The target is a bacterial DUF2116 family Zn-ribbon domain-containing protein.

Target sequence: MKNKCKICKKTIIGRSDKIFCSTYCKNYYHKHLRYATKKAAVEINGFLKRNYAILLELVGKNKTQRKVYRNLLANKNFRFKYHTHLQTNSKGKTYHYIYDLAWMPFSDDEILIIRKRNP

Starting antibody Fv, with its heavy (HC) and light (LC) chains each numbered sequentially: VH: EVQLVESGGGVVQPGGSLRLSCVASGFTFGNFRSNWVRQAPGKGLEWVAFVRDDGSSKYYAESVRGRFTISRDDSKNTVFLQMDSLRPEDTAIYYCAKKNRNYSPRYISSILEHWGQGTLVTVSS VL: QSALTQPASVSGSPGQSITISCTGTTSDLGEDNFVSWYQQHPGKAPKAIIFDDDERPSGISNRFSGSKFGNTASLTISGLQAEDEADYYCAAYLENNRWLFGGGTKVTVL

Predicted starting complex, target first:
Amino acid sequence: MKNKCKICKKTIIGRSDKIFCSTYCKNYYHKHLRYATKKAAVEINGFLKRNYAILLELVGKNKTQRKVYRNLLANKNFRFKYHTHLQTNSKGKTYHYIYDLAWMPFSDDEILIIRKRNP
Amino acid sequence: EVQLVESGGGVVQPGGSLRLSCVASGFTFGNFRSNWVRQAPGKGLEWVAFVRDDGSSKYYAESVRGRFTISRDDSKNTVFLQMDSLRPEDTAIYYCAKKNRNYSPRYISSILEHWGQGTLVTVSS
Amino acid sequence: QSALTQPASVSGSPGQSITISCTGTTSDLGEDNFVSWYQQHPGKAPKAIIFDDDERPSGISNRFSGSKFGNTASLTISGLQAEDEADYYCAAYLENNRWLFGGGTKVTVL
């Protein structure tokens, strides 16, 4: 049984491992795969970018750490559930990273913001 | 002008009780987190107790847990320290010290910026 | 209960610079805890002179500076003056709104 082109559905002539009948169909597939991937990521990447900008403005250029009230972040529409990764320190506190910045619940309504070179 | 005035110190026998007061003026009372810090004669500073500005959280040093109770009365701009089952090692000057919740428009400052002049508690055996 | 470790005393001549160390465990003085410094003259209440490791409250002379590296904080007094003779305490701001003080350092100006 001969394989069909993944794009145009025409029968493929040639090697049994071919997926596309032509360079046109191959390029069409990969172009649309790239587009679909970008489209799927754009919303969450937007949330991460906005969160990062909020943390970056608060920590500033010259400091590696700052403490703020949780309500300050909430009032800036910070989205607490969106982060790149988590790390737990030796005290059992969880740092929520967004690239090289992180936030951590410190005490009550207090949040520590840090900058790390090796997130 | 922020001012803190402690009162209620005195001499008491072991096992006795005292209630300290810290009256605040010159600011909005609900903007401050309040602490008691004590200093035994000739010794260093020791943190004793904390109460949050809305009263929702209270914390105590292990040395006083179960014996001391911190509280606040917003209508009187006053923070209290109820001290029960007093021991000779509780003899100290007791300071009211406050951390301004809104010292910076953006940042929490880790500072005890306002201190009263203290009230002396003596527990004599 | 542990305290932060400070030298018992430090002395210097007028115009010199002195440094007071404050050392703790990683739990007490690690990267997530801020340090403040308090000056206390005899018979007086303590007064904050440094907070958040290196910041000065309004009205505090720039002769006072703070730093923190690893588990050690430092207070430096430059241009030492007679009125700097006092007790100095470091403090760490800990979780659950707790404070941990150092044992204090007596500064003598001579």

Nothing here was measured: all structures and all effects on binding are computed predictions.

Q: What does LC Asn97→Ser, in CDR-L3, do to the starting design?

A: It is predicted to boost binding. Asn97 only grazes target Ser107, Asp108 and Glu110, whereas serine makes a backbone hydrogen bond to Ser107. The smaller residue may let the loop settle against the target, though contacts also shift elsewhere in the LC. This design becomes the running best.

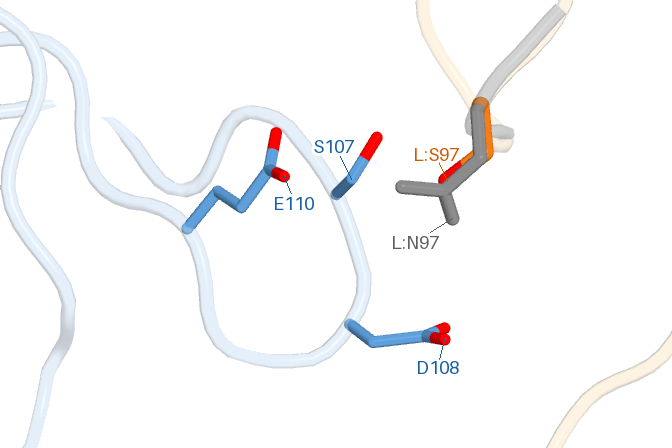
LC Asn97→Ser near target Ser107, Asp108 and Glu110, with the old side chain gray, the new one orange and target residues blue. The close-ups each come from a single predicted structure, whose polar contacts are dashed; the discussion ignores those that don't recur across predictions.

Q: How does HC Tyr107→Phe, in CDR-H3, compare with the running best?

A: Predicted affinity is much lower. Tyrosine hydrogen-bonds to the backbone of target Leu58, in a helix, and packs against Leu58 and the strand residues Arg66 and Val68. Phenylalanine still rests on Leu58 and Arg66 but loses the hydrogen bond and the Val68 contact. Since only a hydroxyl is removed, that group probably anchors the ring. Tyr107 stays.

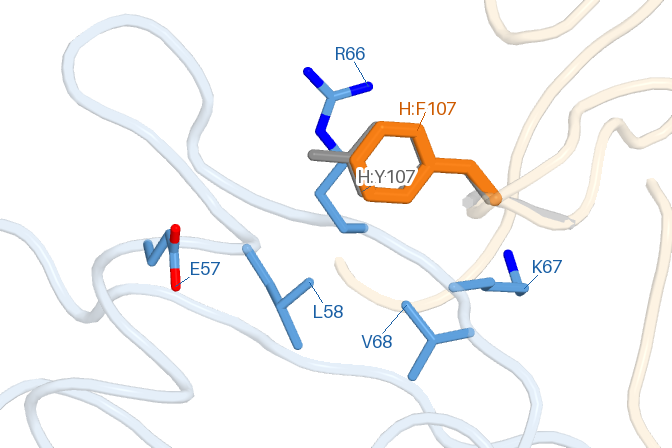
HC Tyr107→Phe beside target Leu58, Arg66 and Val68.

Q: What about HC Tyr107→Ser?

A: This mutation is predicted to be severely damaging and is discarded. Serine cannot be placed with confidence, so its contacts are unknown. It has a hydroxyl, but presumably lacks the reach to bond with target Leu58, and it offers no ring for packing.

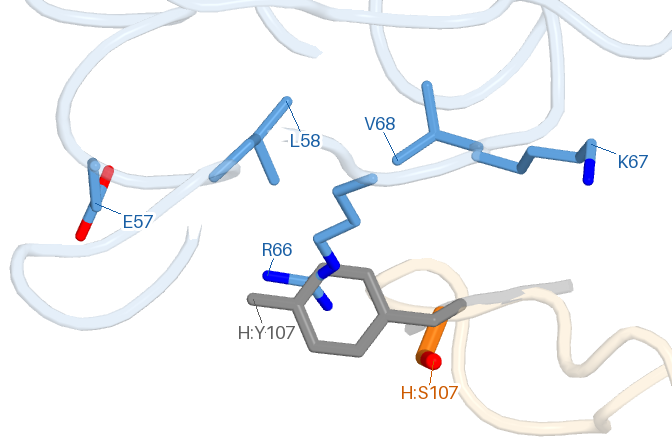
HC Tyr107→Ser with target Leu58, Arg66 and Val68.

Q: What follows from LC Glu95→Met, in CDR-L3?

A: The predicted effect is negative. Glutamate packs against target Lys93, and methionine extends that packing to Met104 and Phe106, so the contacts alone do not explain the decline. Possibly a negative charge near target Lys91 and Lys93 is worth more than added hydrophobic surface. Glu95 is retained.

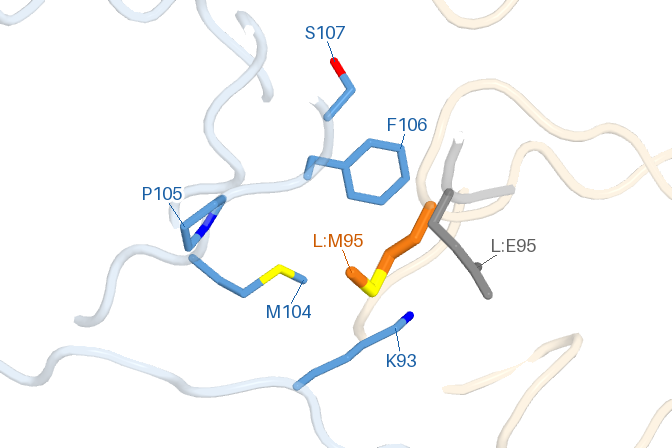
LC Glu95→Met near target Lys93, Met104 and Phe106.

Q: How does the design with HC Lys99→Arg, in CDR-H3, fare?

A: Its predicted affinity is higher. Lysine forms a salt bridge with target Glu110. Arginine preserves it and adds a hydrogen bond to target Tyr69, probably because its broad guanidinium group can serve both partners at once. Elsewhere, LC Glu31 gains packing against target Ile114. The running best now includes Arg99.

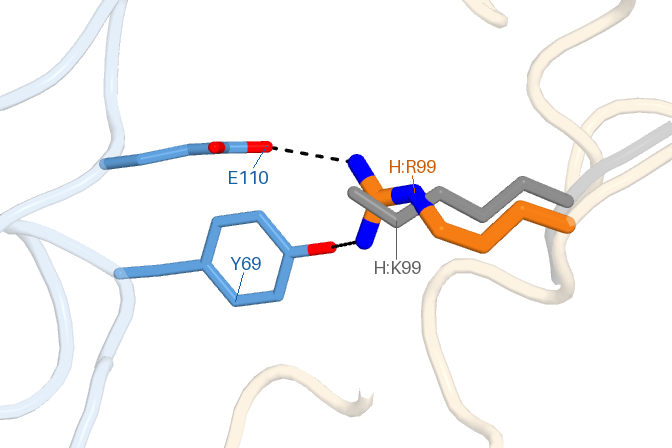
HC Lys99→Arg with target Tyr69 and Glu110.

Q: What happens with HC Arg52→Ala, in CDR-H2?

A: It is predicted to diminish binding. Arginine lies against Asp109, in an acidic target loop, and forms a salt bridge with it. Alanine, short and neutral, makes no lasting contact with the target. Losing both charge pairing and packing is the likely cost, and the mutation is dropped.

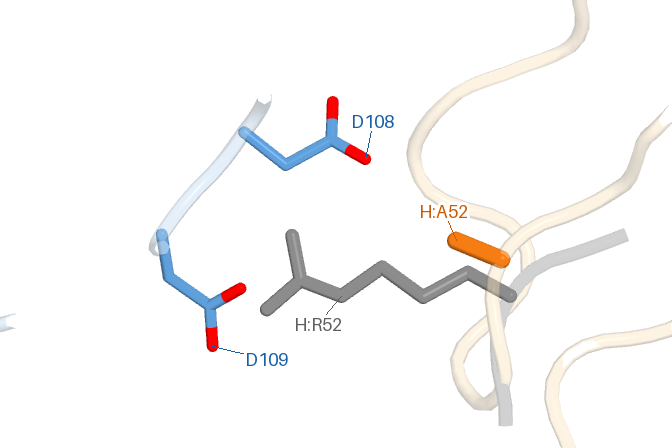
HC Arg52→Ala opposite target Asp108 and Asp109.

Q: What is the effect of LC Asn96→His, in CDR-L3?

A: The mutation is predicted to be tolerated, with essentially no change. Both residues hydrogen-bond to target Ser107 through their own backbone, which may be why the side chain matters little in this swap. With nothing gained, Asn96 remains.

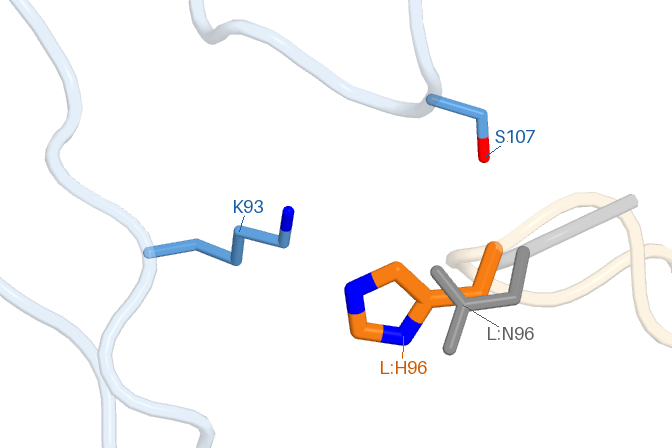
LC Asn96→His near target Lys93 and Ser107.

Q: Where does LC Leu94→Gln, also in CDR-L3, leave the design?

A: The predicted effect is positive. Leucine and glutamine alike merely brush target Phe106, so direct contacts do not account for it. The benefit may come through CDR-L1, where LC Glu31 and Asp32 gain backbone hydrogen bonds to target Gln65 and Lys67, respectively, and Asp32 packs against Phe106. Some hydrogen bonds disappear too, including that from HC Tyr59 to target Asp108. Gln94 is carried into the running best.

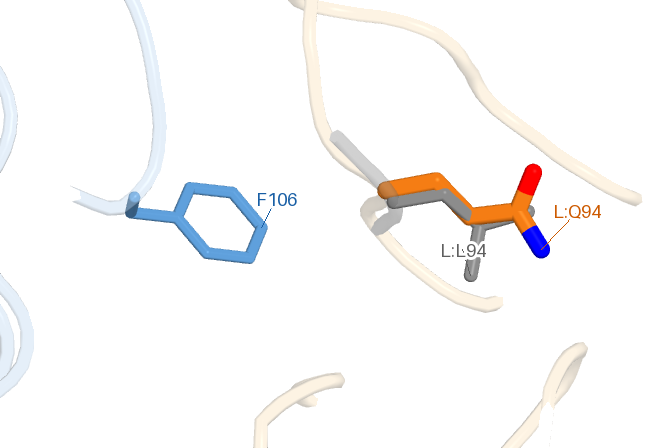
LC Leu94→Gln beside target Phe106.

Q: What does HC Arg106→Gly do in CDR-H3?

A: Predicted affinity is about the same. Arginine sits near target Lys76, a potentially repulsive pairing of positive charges. Glycine removes that pairing and forms a main-chain hydrogen bond with the backbone of target Tyr69. These apparent benefits may be offset by a more flexible loop. The running best keeps Arg106.

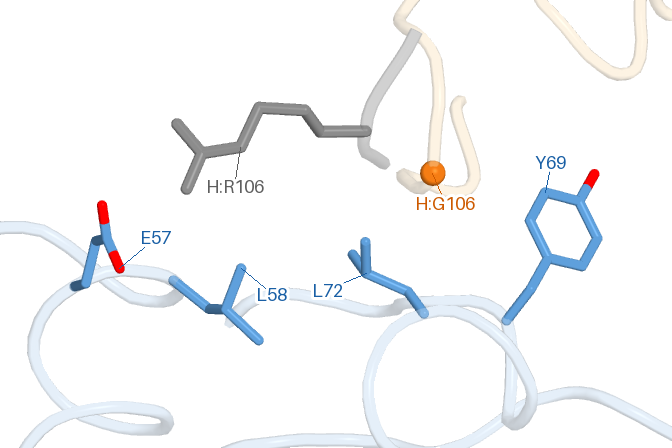
HC Arg106→Gly among target Glu57, Leu58, Tyr69 and Leu72.

Q: How does HC Tyr107→Asn turn out?

A: It is predicted to diminish binding sharply and is not kept. Tyrosine's hydrogen bond and packing give way to faint contact with target Arg66 and Lys67. HC Arg99 and Arg101 also lose their hydrogen bonds to target Tyr69. Like serine, asparagine is polar but probably too short to do tyrosine's job.

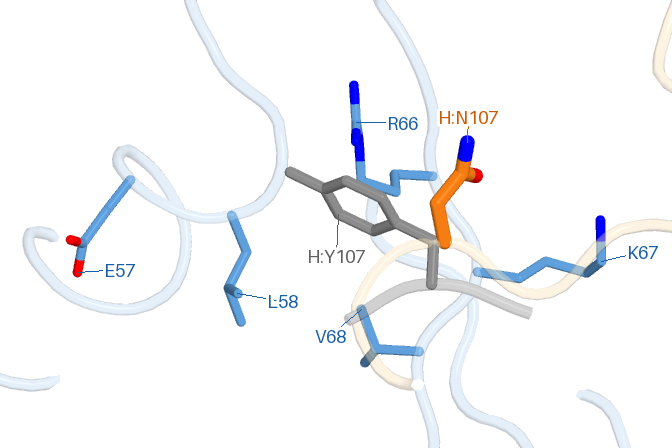
HC Tyr107→Asn with target Leu58, Arg66, Lys67 and Val68.

Q: What is the result of HC Arg52→Tyr?

A: The predicted effect is strongly negative. In the running best, arginine forms salt bridges with both target Asp108 and Asp109. Tyrosine packs against Asp108 and hydrogen-bonds to its backbone, but cannot pair with either charge. The CDR-H3 hydrogen bonds to target Tyr69 vanish as well. Bulk and polarity seem poor substitutes for positive charge, so Arg52 stays.

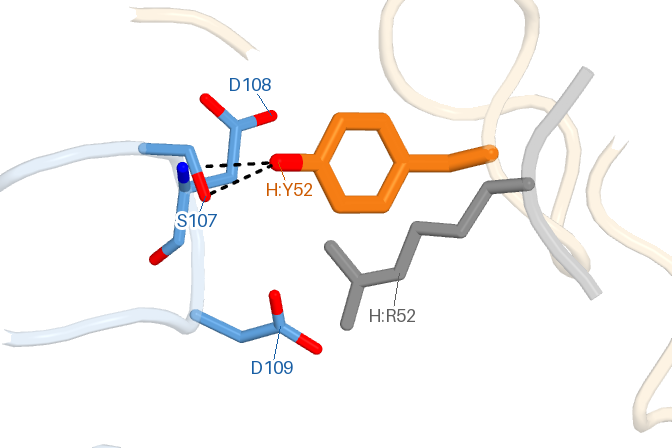
HC Arg52→Tyr near target Ser107, Asp108 and Asp109.

Q: And HC Arg52→Pro?

A: Predicted affinity falls far below that of the running best, which is unchanged. Proline gives up the salt bridges to target Asp108 and Asp109 and holds no stable contact of its own. Alanine also lacks the charge yet costs less, so proline's constrained backbone may additionally distort CDR-H2.

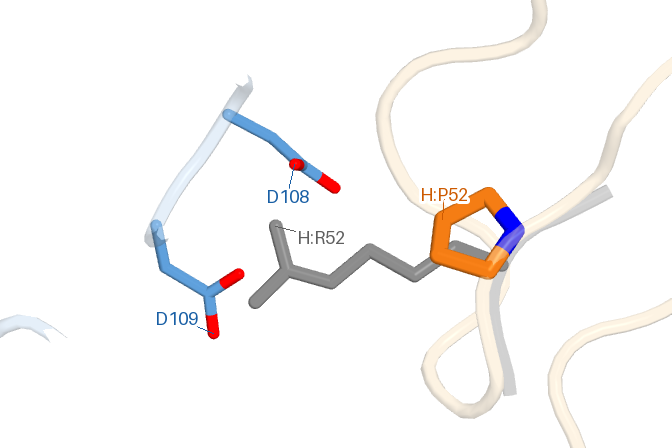
HC Arg52→Pro opposite target Asp108 and Asp109.

Q: What comes of HC Tyr107→Arg?

A: It is predicted to be highly damaging and is set aside. Arginine packs against target Arg66, bringing like charges together, and loses the contacts with Leu58 and Val68. Repulsion may contribute, but the neutral replacements also fare badly. The common explanation is probably that none combines an aromatic ring with a hydroxyl that reaches the Leu58 backbone.

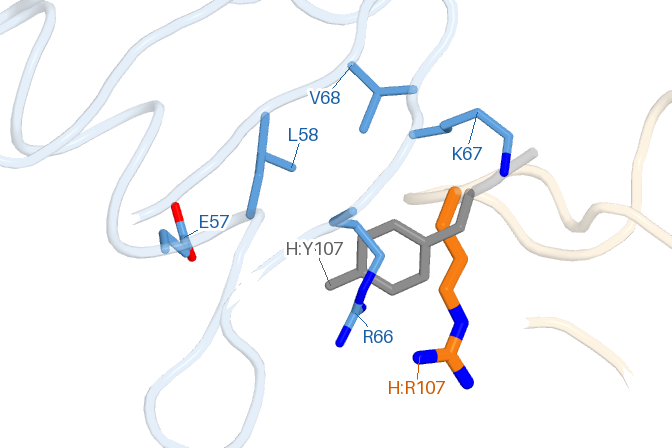
HC Tyr107→Arg with target Leu58, Arg66 and Val68.

Q: What does HC Arg33→Thr, in CDR-H1, do?

A: Predicted affinity is lower. Arginine packs against target Tyr69 and forms salt bridges with Asp109 and Glu110, while threonine has no persistent target contact. HC Arg52 also loses its salt bridge to target Asp108, and HC Arg99 its hydrogen bond to Tyr69, suggesting that these arginines support one another's placement. Arg33 is kept.

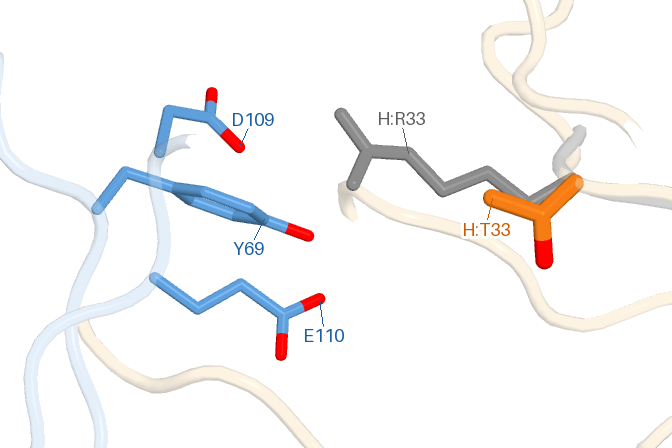
HC Arg33→Thr near target Tyr69, Asp109 and Glu110.

The best design overall carries LC Asn97→Ser / HC Lys99→Arg / LC Leu94→Gln. Its predicted affinity is much higher than that of the starting design, and its modelled interface is moderately confident.

Final sequence: VH: EVQLVESGGGVVQPGGSLRLSCVASGFTFGNFRSNWVRQAPGKGLEWVAFVRDDGSSKYYAESVRGRFTISRDDSKNTVFLQMDSLRPEDTAIYYCAKRNRNYSPRYISSILEHWGQGTLVTVSS VL: QSALTQPASVSGSPGQSITISCTGTTSDLGEDNFVSWYQQHPGKAPKAIIFDDDERPSGISNRFSGSKFGNTASLTISGLQAEDEADYYCAAYQENSRWLFGGGTKVTVL

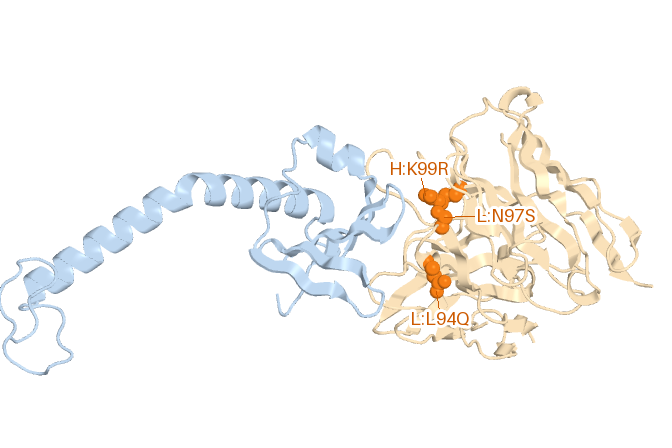
The whole final complex, with the target pale blue, the binder pale orange and the side chains that differ from the start as orange spheres.

The predictions favor a binder that meets target Asp108, Asp109 and Glu110 with long, positive side chains: arginines at HC 33, 52 and 99, with those at 33 and 99 also engaging target Tyr69. They strongly favor tyrosine at HC 107, its ring against target Leu58, Arg66 and Val68 and its hydroxyl at the Leu58 backbone.

In CDR-L3, the preferences are serine over asparagine at LC 97, glutamine over leucine at 94, and glutamate over methionine at 95, beside target Lys93. HC 106 accepts glycine and LC 96 accepts histidine, without predicted gain. The modelled interface also relies on HC Ile108 and LC Phe34 packing along the strand around target Lys67, LC Tyr93 against target Phe106 and Glu110, and acidic LC residues facing target Lys63, Lys91 and Lys116, although these positions were not varied.

The predictions argue against removing positive charge opposite the acidic loop, especially with tyrosine or proline at HC 52, against giving up either the ring or the hydroxyl at HC 107, and against trading the charge at LC 95 for hydrophobic packing.